Tuning an antibody Fv against a bacterial glutaredoxin

The target is a bacterial glutaredoxin, a small protein with the thioredoxin fold. The site of interest takes in a loop, a stretch of strand and the neighboring helices, and mixes exposed hydrophobic side chains with acidic ones.

Target sequence: MDVNERIKAVLAEHPIVLFMKGTPEFPMCGFSSRAAQALNESHAQFHAVNVLADPEIRAALPHYANWPTFPQLFIQGELIGGCDIVEDLKASGELARMAADVAGASHA

Starting Fv: VH: QVQLVQSGAEVKKPGASVKVSCKAFGYTFTSSAIHWVRQAPGQGLEWVGWIRIGSGKTNYAQKFQGRVTMTRDTSISTAYMELSRLRSDDTAVYYCARSEGPYVAPRYMDYWGQGTMVTVSS VL: DIQMTQSPSSVSASVGDRVTIACRASQSVLKNLNWYQQRPGKAPQLLIYAADKLQSGVPSRFSGSGSGTDFTLTINSLQPEDFATYYCQQGIHDPLTFGGGTKLEIK

The two are predicted to dock like this:
């Protein structure tokens, strides 16, 4: 399967996806750690993709998303941002609202 | 329709400060960023910085650090740029411009204000 | 900082001509390259974002191409309203930077 189709499939299967270095339990980069923490503190249910364990996705995602760095947060298939944006959205309360809207749409 | 309306032209002496306003219409102001871009007479475009309206977070080009402050008042959908310790080479048209998109740090400016001429002369 | 280099700095052309403007980045910007049109005395207007995507309301005679460091704006069948200055801008790293501009003049 083409790597872009694999990325699309992950984004279609999970409403919230964080592409990160490491896992939420064992992050391998401070930026990835901070993004995962912001999601956890916002009570977001999310799927993590460890790009260190998937070199094809790690190489392809910057071109797919047109964004050069990790982590990358996607909500309903759309790139939201990296660490700095995710933390800004957490601080404003918007991240929690966005996560709740996704959960509400799934159960409404 | 999206519109950005800026305050009127300003004439200042060297050493003074100027504060330019940018009022937004026709979209959700708090889900956007506002960039400030200037253009000296006969010259190209120079990015000054951005403010993310929701959080109030800012980032400034290094040459303006310590002299520029970007703020906003969400109750009246207005962004501001204040430039202090003015000098003659700050003479330019100052534009505000919106970036909007799906919650990504906006990297392009899709709608622009009409510009505010700031003239610094002794 | 990422330096953006536009060429040519000016070009003379006639209505109906096809014009190509180049923009080069000092390092890869992926497809984070935008094009703006500025008519005399007016604010810039977004034409192309993400290298090749047309902004809403922009005529289809405008197109963009490229990735990485080398980008092109093409105007097919020039119209009188297209005589303006064109700027490229990278959006990948702060500070955001513009090319020096290309002035398109009537021959």
């Amino acid at each position: 399967m083409d790597v872009n189709e694999r990325i699309k499939a992950v984004l279609a299967e999970h409403p919230i996806v964080l592409f990160m270095k490491g896992t939420p339990e064992f992050p391998m980069c401070g930026f990835s750690s901070r993004a995962a923490q912001a999601l956890n503190e916002s009570h977001a249910q999310f799927h993590a993709v460890n790009v260190l364990a998937d070199p094809e996705i790690r190489a392809a995602l910057p071109h797919y998303a047109n964004w050069p760095t990790f982590p990358q947060l996607f909500i309903q298939g759309e790139l939201i941002g990296g660490c700095d944006i995710v933390e800004d959205l957490k601080a404003s309360g918007e991240l929690a609202r966005m996560a709740a809207d996704v959960a509400g749409a799934s159960h409404a | 329709q999206v519109q950005l309306v800026q305050s009127g032209a300003e004439v200042k002496k060297p050493g003074a400060s100027v504060k330019v306003s940018c009022k937004a219409f026709g979209y959700t102001f708090t889900s956007s960023a506002i960039h400030w871009v200037r253009q000296a007479p006969g010259q190209g475009l120079e990015w000054v910085g951005w403010i993310r309206i929701g959080s109030g977070k800012t980032n400034y080009a290094q040459k303006f650090q310590g002299r520029v402050t970007m703020t906003r008042d969400t109750s009246i959908s207005t962004a501001y740029m204040e430039l202090s310790r003015l000098r003659s080479d700050d003479t330019a048209v100052y534009y505000c411009a919106r970036s909007e998109g799906p919650y990504v740090a906006p990297r392009y400016m899709d709608y622009w204000g009409q510009g505010t001429m700031v003239t610094v002369s002794s | 900082d990422i330096q953006m280099t536009q060429s040519p700095s000016s070009v003379s052309a006639s209505v109906g001509d096809r014009v190509t403007i180049a923009c080069r980045a000092s390092q890869s910007v992926l497809k984070n390259l935008n094009w703006y049109q500025q008519r005399p005395g007016k604010a810039p207007q977004l034409l192309i974002y993400a290298a090749d995507k047309l902004q809403s309301g922009v005529p289809s005679r405008f197109s963009g191409s490229g990735s990485g460091t080398d980008f092109t704006l093409t105007i097919n069948s020039l119209q009188p309203e297209d005589f303006a200055t064109y700027y490229c801008q990278q959006g990948i790293h702060d500070p955001l930077t513009f090319g020096g501009g290309t002035k398109l003049e009537i021959k």

All the structures and binding effects described here are predicted by computer, and none has been measured at the bench. Numbering runs sequentially along each chain, without an antibody scheme. Binder residues carry a VH or VL label, and unlabeled residues belong to the target.

In the starting model, VH Arg52 in CDR-H2 forms a salt bridge with Asp88. CDR-H3 covers the middle of the site: VH Tyr103 rests on Ile80 and Met98, the backbone of VH Val104 hydrogen bonds to that of Ile80, and VH Arg107 lies against Trp67. The light chain holds the target loop, with VL Lys31 and VL Asn32 hydrogen bonding to Asn66, VL Leu30 covering Asn66 and Pro68, and VL Ile92 also meeting Pro68. Each step is made on, and compared with, the best design so far, which we call the working design.

Step 1, VH R52F with VL I92F, is disfavored by the calculation. Phenylalanine cannot replace the salt bridge from VH Arg52 to Asp88, and the VL change puts a bulkier ring where isoleucine meets Pro68. The variant has no reliably predicted binding mode. The lost charge pair is a reasonable suspect, though either change could be responsible.

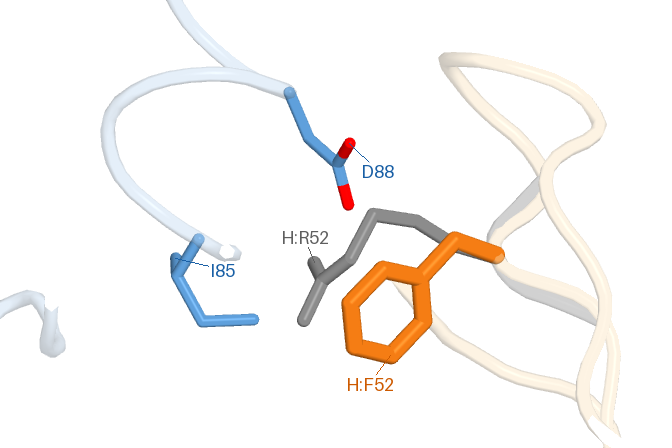
VH R52F near target Ile85 and Asp88, overlaid on the earlier pose, with the old side chain gray, the new one orange and target residues blue. Each close-up shows one of several predicted models, with close polar atoms joined by dashes; the description keeps to bonds found in a majority of the models.

Step 2 pairs VH S55R with VL I92L, and predicted binding is about the same. VH Ser55 only grazes Asp88, whereas arginine forms salt bridges with Asp84, Glu87 and Asp88. It also comes close to Arg34, and that repulsion may offset the gain. Leucine sits on Pro68 as isoleucine does. Neither change is kept.

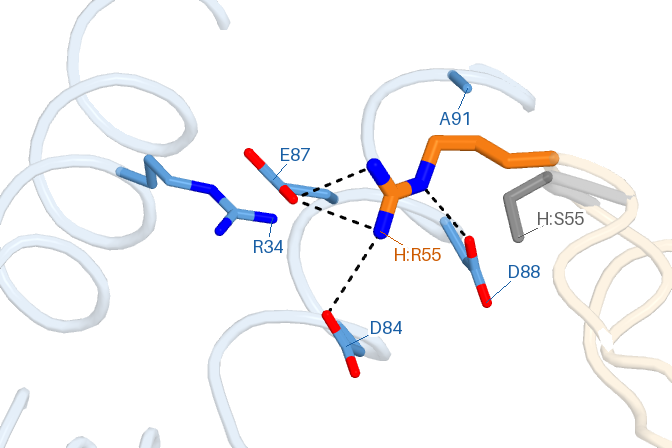
VH S55R among target Arg34, Asp84, Glu87 and Asp88, with the old binder overlaid on the new pose.

With VH R107I and VL A50D in step 3, predicted binding is weaker. The long VH Arg107 side chain that lies on Trp67 becomes short and branched, and a carboxylate replaces the methyl group at the fringe of Asn66. No dependable complex emerges. Both changes make the Fv more negative, which may suit this acidic site poorly.

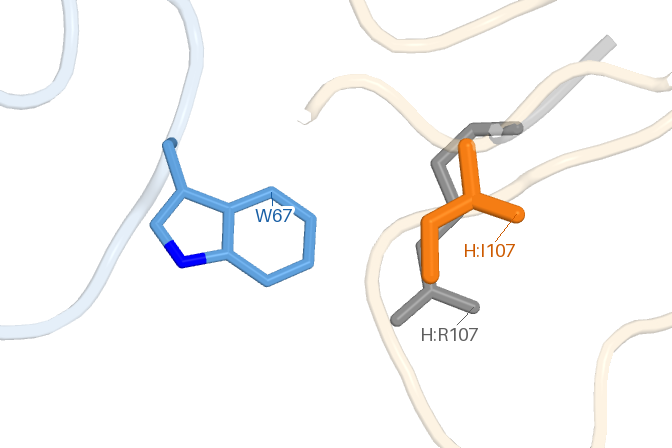
VH R107I beside target Trp67.

Step 4 combines VH K57R/Y103I with VL K31H and is disfavored. Beforehand, VH Lys57 just reaches Asp84 and Asp88, VH Tyr103 covers Ile80 and Met98, and VL Lys31 bonds to Asn66 through its backbone. Giving up the broad aromatic ring could be costly, but the variant cannot be placed with confidence and the changes cannot be separated.

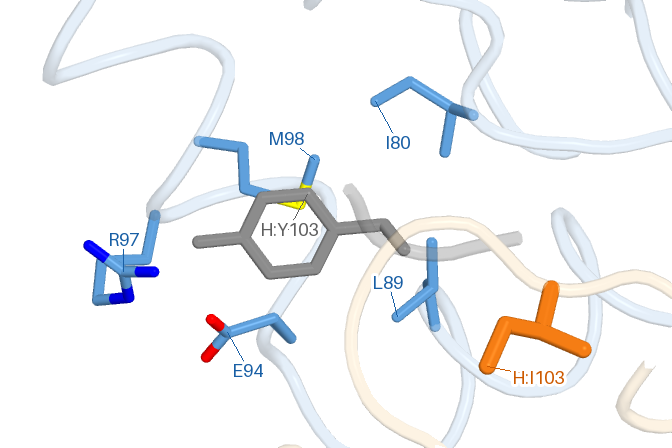
VH Y103I overlaid on the earlier pose, near target Ile80, Leu89, Glu94 and Met98.

Step 5, VH K57V/V104P/R107K, is also disfavored by the calculation. Proline has no amide hydrogen and restricts the backbone, so it may disturb the main-chain pairing of VH Val104 with Ile80. The other changes remove a charge near the aspartates and the guanidinium group near Trp67. Without a trustworthy pose, these remain possibilities.

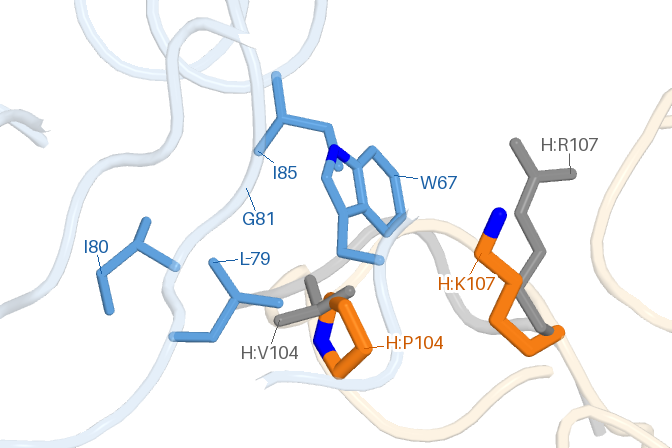
VH V104P/R107K with target Trp67, Leu79, Ile80 and Ile85.

Step 6, VH R52N/V104F/A105V, gives weaker predicted binding. Neutral asparagine cannot keep the Asp88 salt bridge, phenylalanine adds bulk beside Ile80, and valine enlarges a residue that has no stable contact. The model again finds no convincing arrangement. Loss of VH Arg52 is the feature shared with step 1.

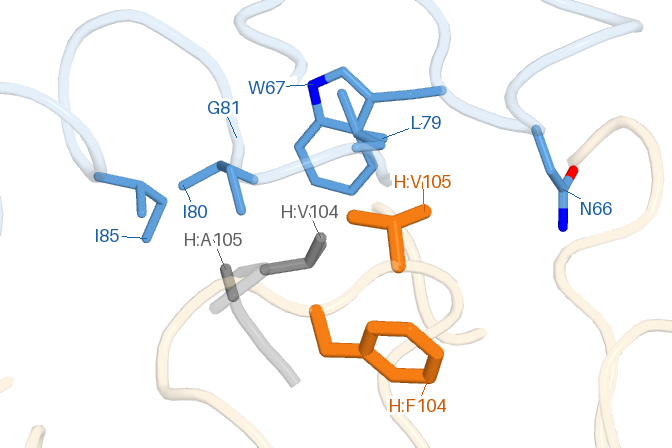
VH V104F/A105V overlaid on the earlier pose, near target Asn66, Trp67, Leu79 and Ile80.

In step 7, VH R52W with VL N32T is disfavored. Tryptophan removes the charge facing Asp88, while threonine is probably too short to reproduce the hydrogen bonds from VL Asn32 to the backbone and side chain of Asn66. The new placement is uncertain, plausibly because polar anchors at both ends of the site change together.

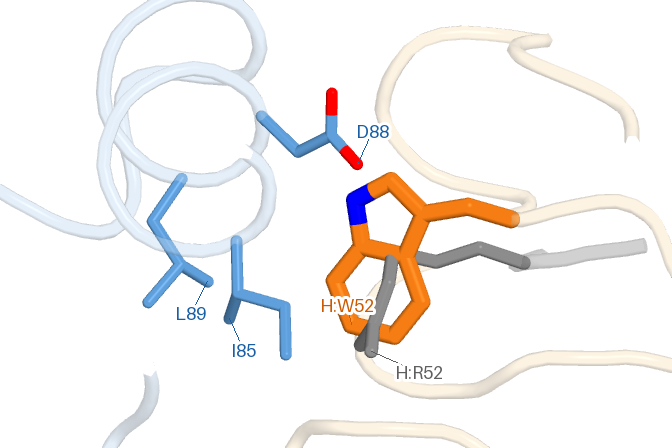
VH R52W near target Ile85, Asp88 and Leu89.

Step 8 is VH V104S alone, and predicted binding is stronger. The backbone hydrogen bond to Ile80 is no longer seen, and serine only brushes Trp67, Leu79, Ile80 and Ile85, so the contacts do not explain the gain. Perhaps a smaller, unbranched residue lets CDR-H3 settle more easily. This becomes the working design.

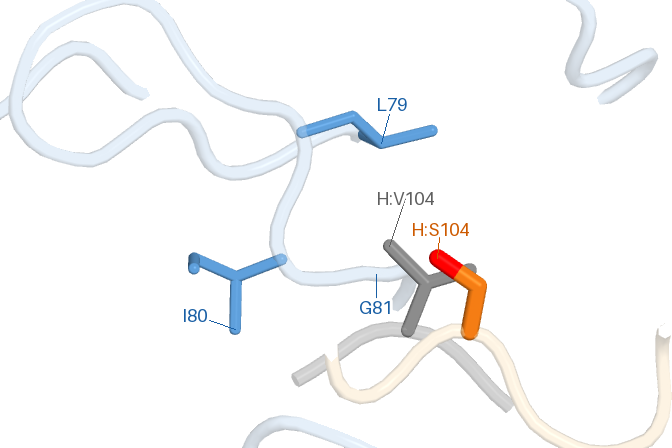
VH V104S beside target Leu79, Ile80 and Gly81.

Step 9, VH G54I/G101R/A105P, is favored by the calculation. Neither glycine has a lasting contact, and the alanine only skims Trp67. Now VH Ile54 leans on Ser92, VH Arg101 forms a salt bridge with Glu78 on the strand, and VH Pro105 fits against Asn66, Trp67 and Leu79. Proline may also stiffen the loop. Each change puts a nearly idle position to use, though their shares of the gain are unknown. All three are carried forward.

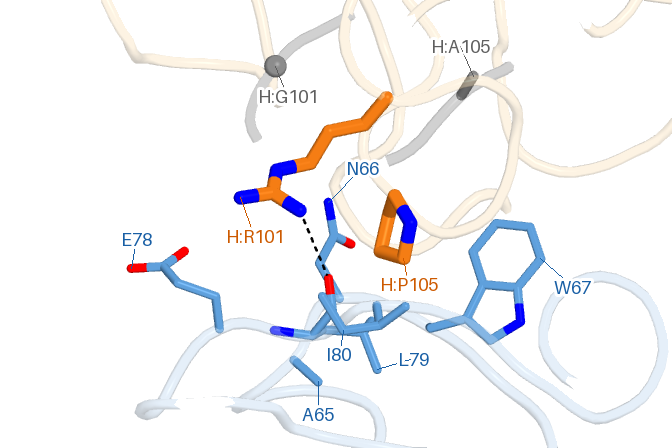
VH G101R/A105P with target Asn66, Trp67, Glu78 and Leu79, the old binder overlaid on the new pose.

VH S104L/P105Y, in step 10, makes predicted binding weaker. Leucine packs against Leu79 and Ile80, which serine hardly reaches. Tyrosine keeps the partners of the proline and adds Ala65, including a hydrogen bond to its backbone. These richer contacts do not account for the result. The cost may lie in fitting larger residues into the loop or losing the rigidity of proline.

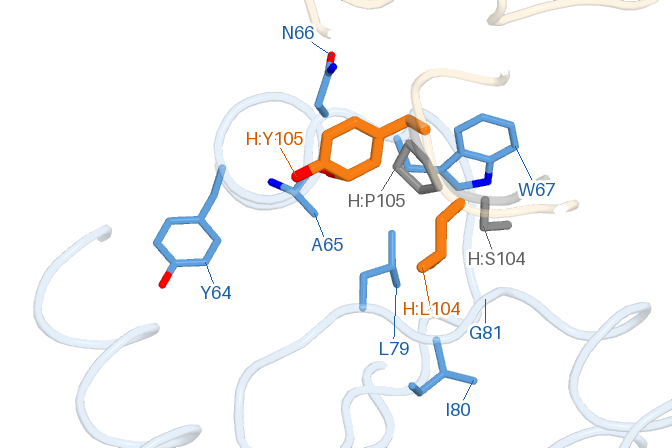
VH S104L/P105Y against target Ala65, Asn66, Trp67, Leu79 and Ile80.

Step 11, VL G91K, is disfavored. Glycine and lysine alike make only marginal contact with Trp67, so the interface offers no clear reason. A long, charged side chain may be hard to house in this part of CDR-L3, and it gains no acidic partner on the target. The glycine stays.

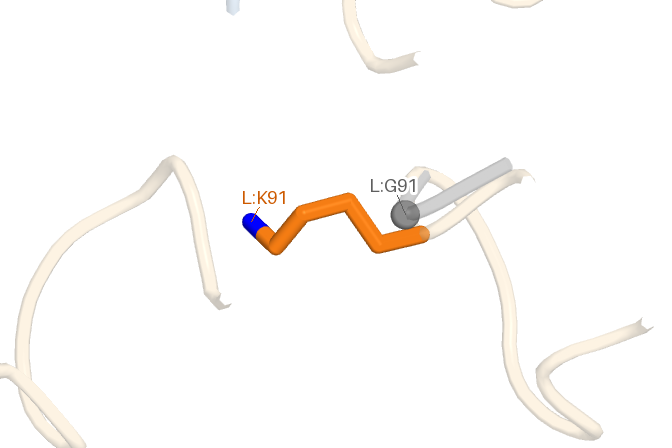
VL G91K, with no target residue near enough to be drawn.

For step 12, VH P106Y/D110A, predicted binding is much stronger. Neither original residue holds a steady contact. VH Tyr106 now lies against Asn66, Trp67 and Leu79 and hydrogen bonds to the backbone of Ala65, a good use of a side chain with a flat ring and a polar tip. VH Tyr103 also picks up Leu89. VH Ala110 makes no stable contact, but removing the aspartate's negative charge could alter the loop base or ease the approach to an acidic surface, so the credit belongs to the pair. Both join the working design.

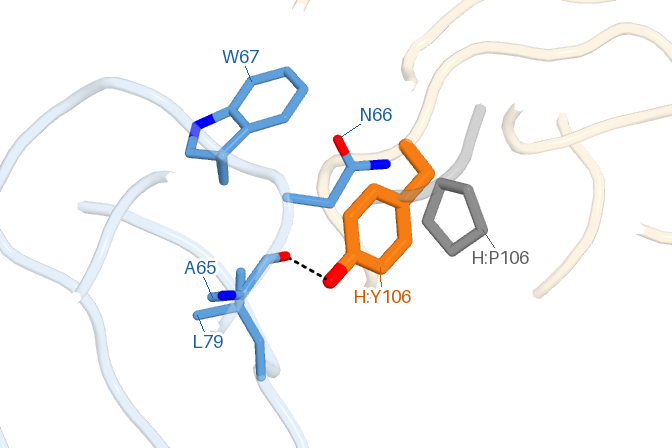
VH P106Y with target Ala65, Asn66, Trp67 and Leu79.

Step 13 makes the single change VH S55P, which the calculation disfavors. In the working design, VH Ser55 by now both touches Asp88 and hydrogen bonds to it. Proline keeps the packing but has no donor to offer the carboxylate, which likely explains the loss. A new contact between VH Pro105 and Ile85 does not compensate.

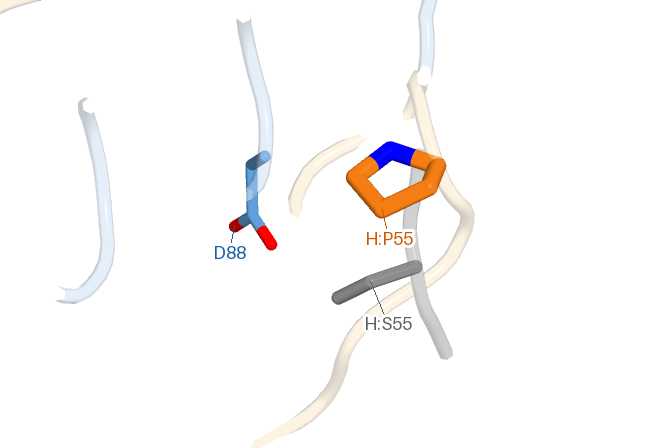
VH S55P beside target Asp88.

VL K31Y/I92L, in step 14, leaves predicted binding weaker. Tyrosine preserves the backbone hydrogen bond to Asn66 and adds packing there, while leucine still meets Pro68. Nothing in these contacts explains the decline, although the loss of a positive charge is one possibility.

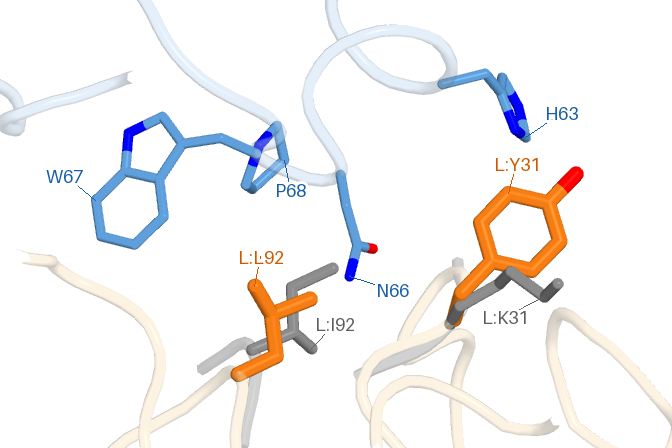
VL K31Y/I92L near target His63, Asn66, Trp67 and Pro68.

Step 15, VH K57Y/Y103V/S104F, is strongly disfavored. It removes the lysine at the edge of Asp84, shrinks the tyrosine resting on Leu89 and Glu94, and puts a large ring where serine lightly touches Leu79, Ile80 and Ile85. No credible complex is predicted. Lost packing and crowding in CDR-H3 could both contribute.

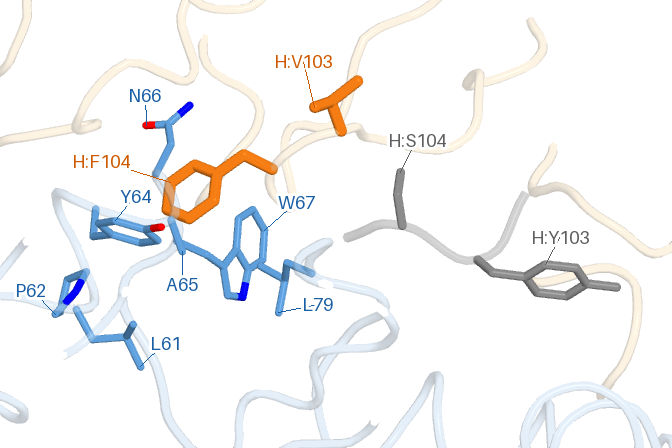
VH Y103V/S104F overlaid on the earlier pose, with target residues including Ala65, Asn66, Trp67 and Leu79.

In step 16, VH Y103Q/P105I makes predicted binding much weaker. Glutamine contacts Ile80, giving up the hold of tyrosine on Leu89 and Glu94. Isoleucine meets Ile85, whereas proline sits on Trp67, Leu79 and Gly81. Both positions switch partners, which suggests that the loop no longer seats in the same way.

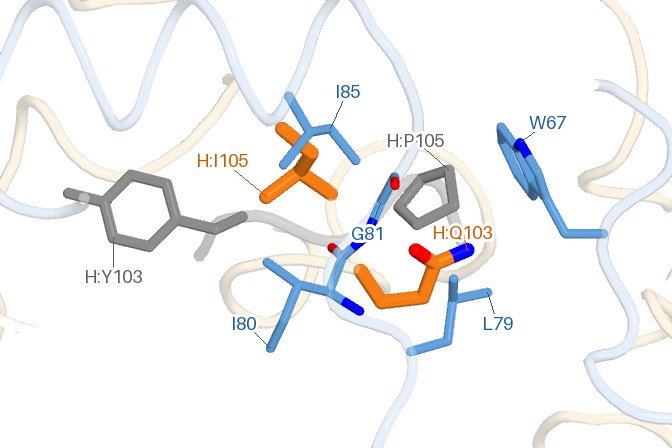
VH Y103Q/P105I with target Trp67, Leu79, Ile80 and Ile85, the old binder overlaid on the new pose.

Step 17, VH K57R/Y108I, is favored by the calculation. Where lysine scarcely reaches Asp84, VH Arg57 lies against Asp88 and forms a salt bridge with it, as suits the longer reach and broad guanidinium group of arginine. VH position 108 has no steady contact before or after, though an indirect effect is possible. VH K57R is also part of the disfavored step 4, a reminder that a combined result does not judge each member. Both changes are kept.

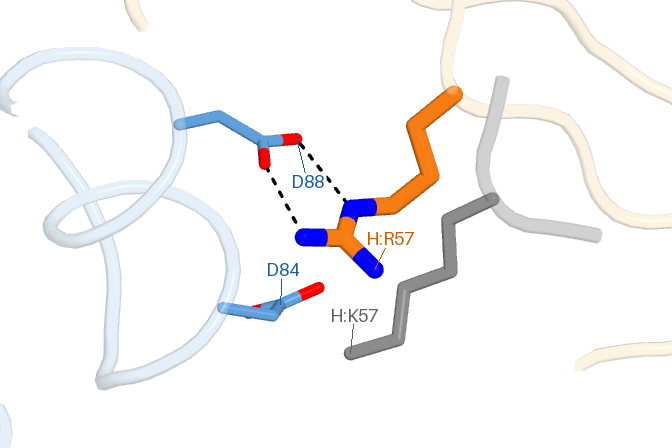
VH K57R beside target Asp84 and Asp88.

The design from step 17 is the best of the run, with far stronger predicted binding than the start and a confidently modelled interface. It carries VH G54I/K57R/G101R/V104S/A105P/P106Y/Y108I/D110A and an unchanged VL.

Final Fv: VH: QVQLVQSGAEVKKPGASVKVSCKAFGYTFTSSAIHWVRQAPGQGLEWVGWIRIISGRTNYAQKFQGRVTMTRDTSISTAYMELSRLRSDDTAVYYCARSERPYSPYRIMAYWGQGTMVTVSS VL: DIQMTQSPSSVSASVGDRVTIACRASQSVLKNLNWYQQRPGKAPQLLIYAADKLQSGVPSRFSGSGSGTDFTLTINSLQPEDFATYYCQQGIHDPLTFGGGTKLEIK

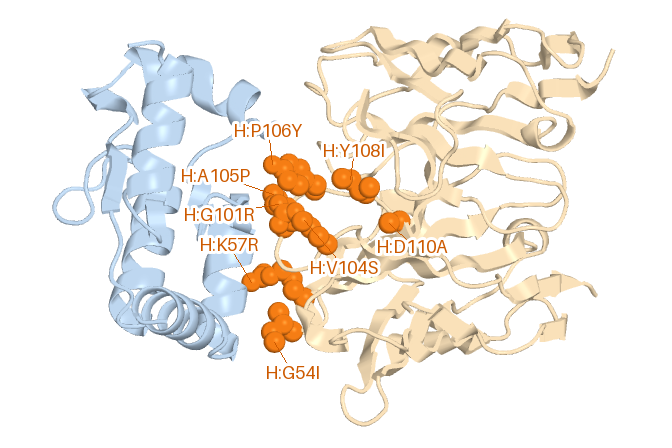
The whole final complex, with the target pale blue, the binder pale orange and side chains that differ from the start as orange spheres.

The predictions favor a binder that meets this target's acidic residues with arginines and hydrogen bond donors. VH Arg52 pairs with Asp84 and Asp88, VH Ser55 and VH Arg57 converge on Asp88, and VH Arg101 takes Glu78. The hydrophobic surface is best served by rings: VH Tyr103 on Ile80, Leu89 and Met98 with a hydrogen bond to Glu94, VH Pro105 on Trp67 and Leu79, and VH Tyr106 on Asn66 and Trp67 with a hydrogen bond to the Ala65 backbone. Between them, a small serine is preferred at VH position 104, while VH Ile54 covers the rim at Ser92 and Glu94. The target loop keeps its original partners, with VL Leu30 and VL Ile92 supplying nonpolar packing, and VL Asn32 and the VL Lys31 backbone supplying hydrogen bonds.

The calculation argues directly against proline at VH position 55 and lysine at VL position 91. On the less direct evidence of combined changes, it also disfavors replacing VH Arg52 or VH Tyr103 and adding bulk at VH position 104. Extra contacts alone do not ensure stronger predicted binding, and added positive charge may bring little when it lands near the target's Arg34.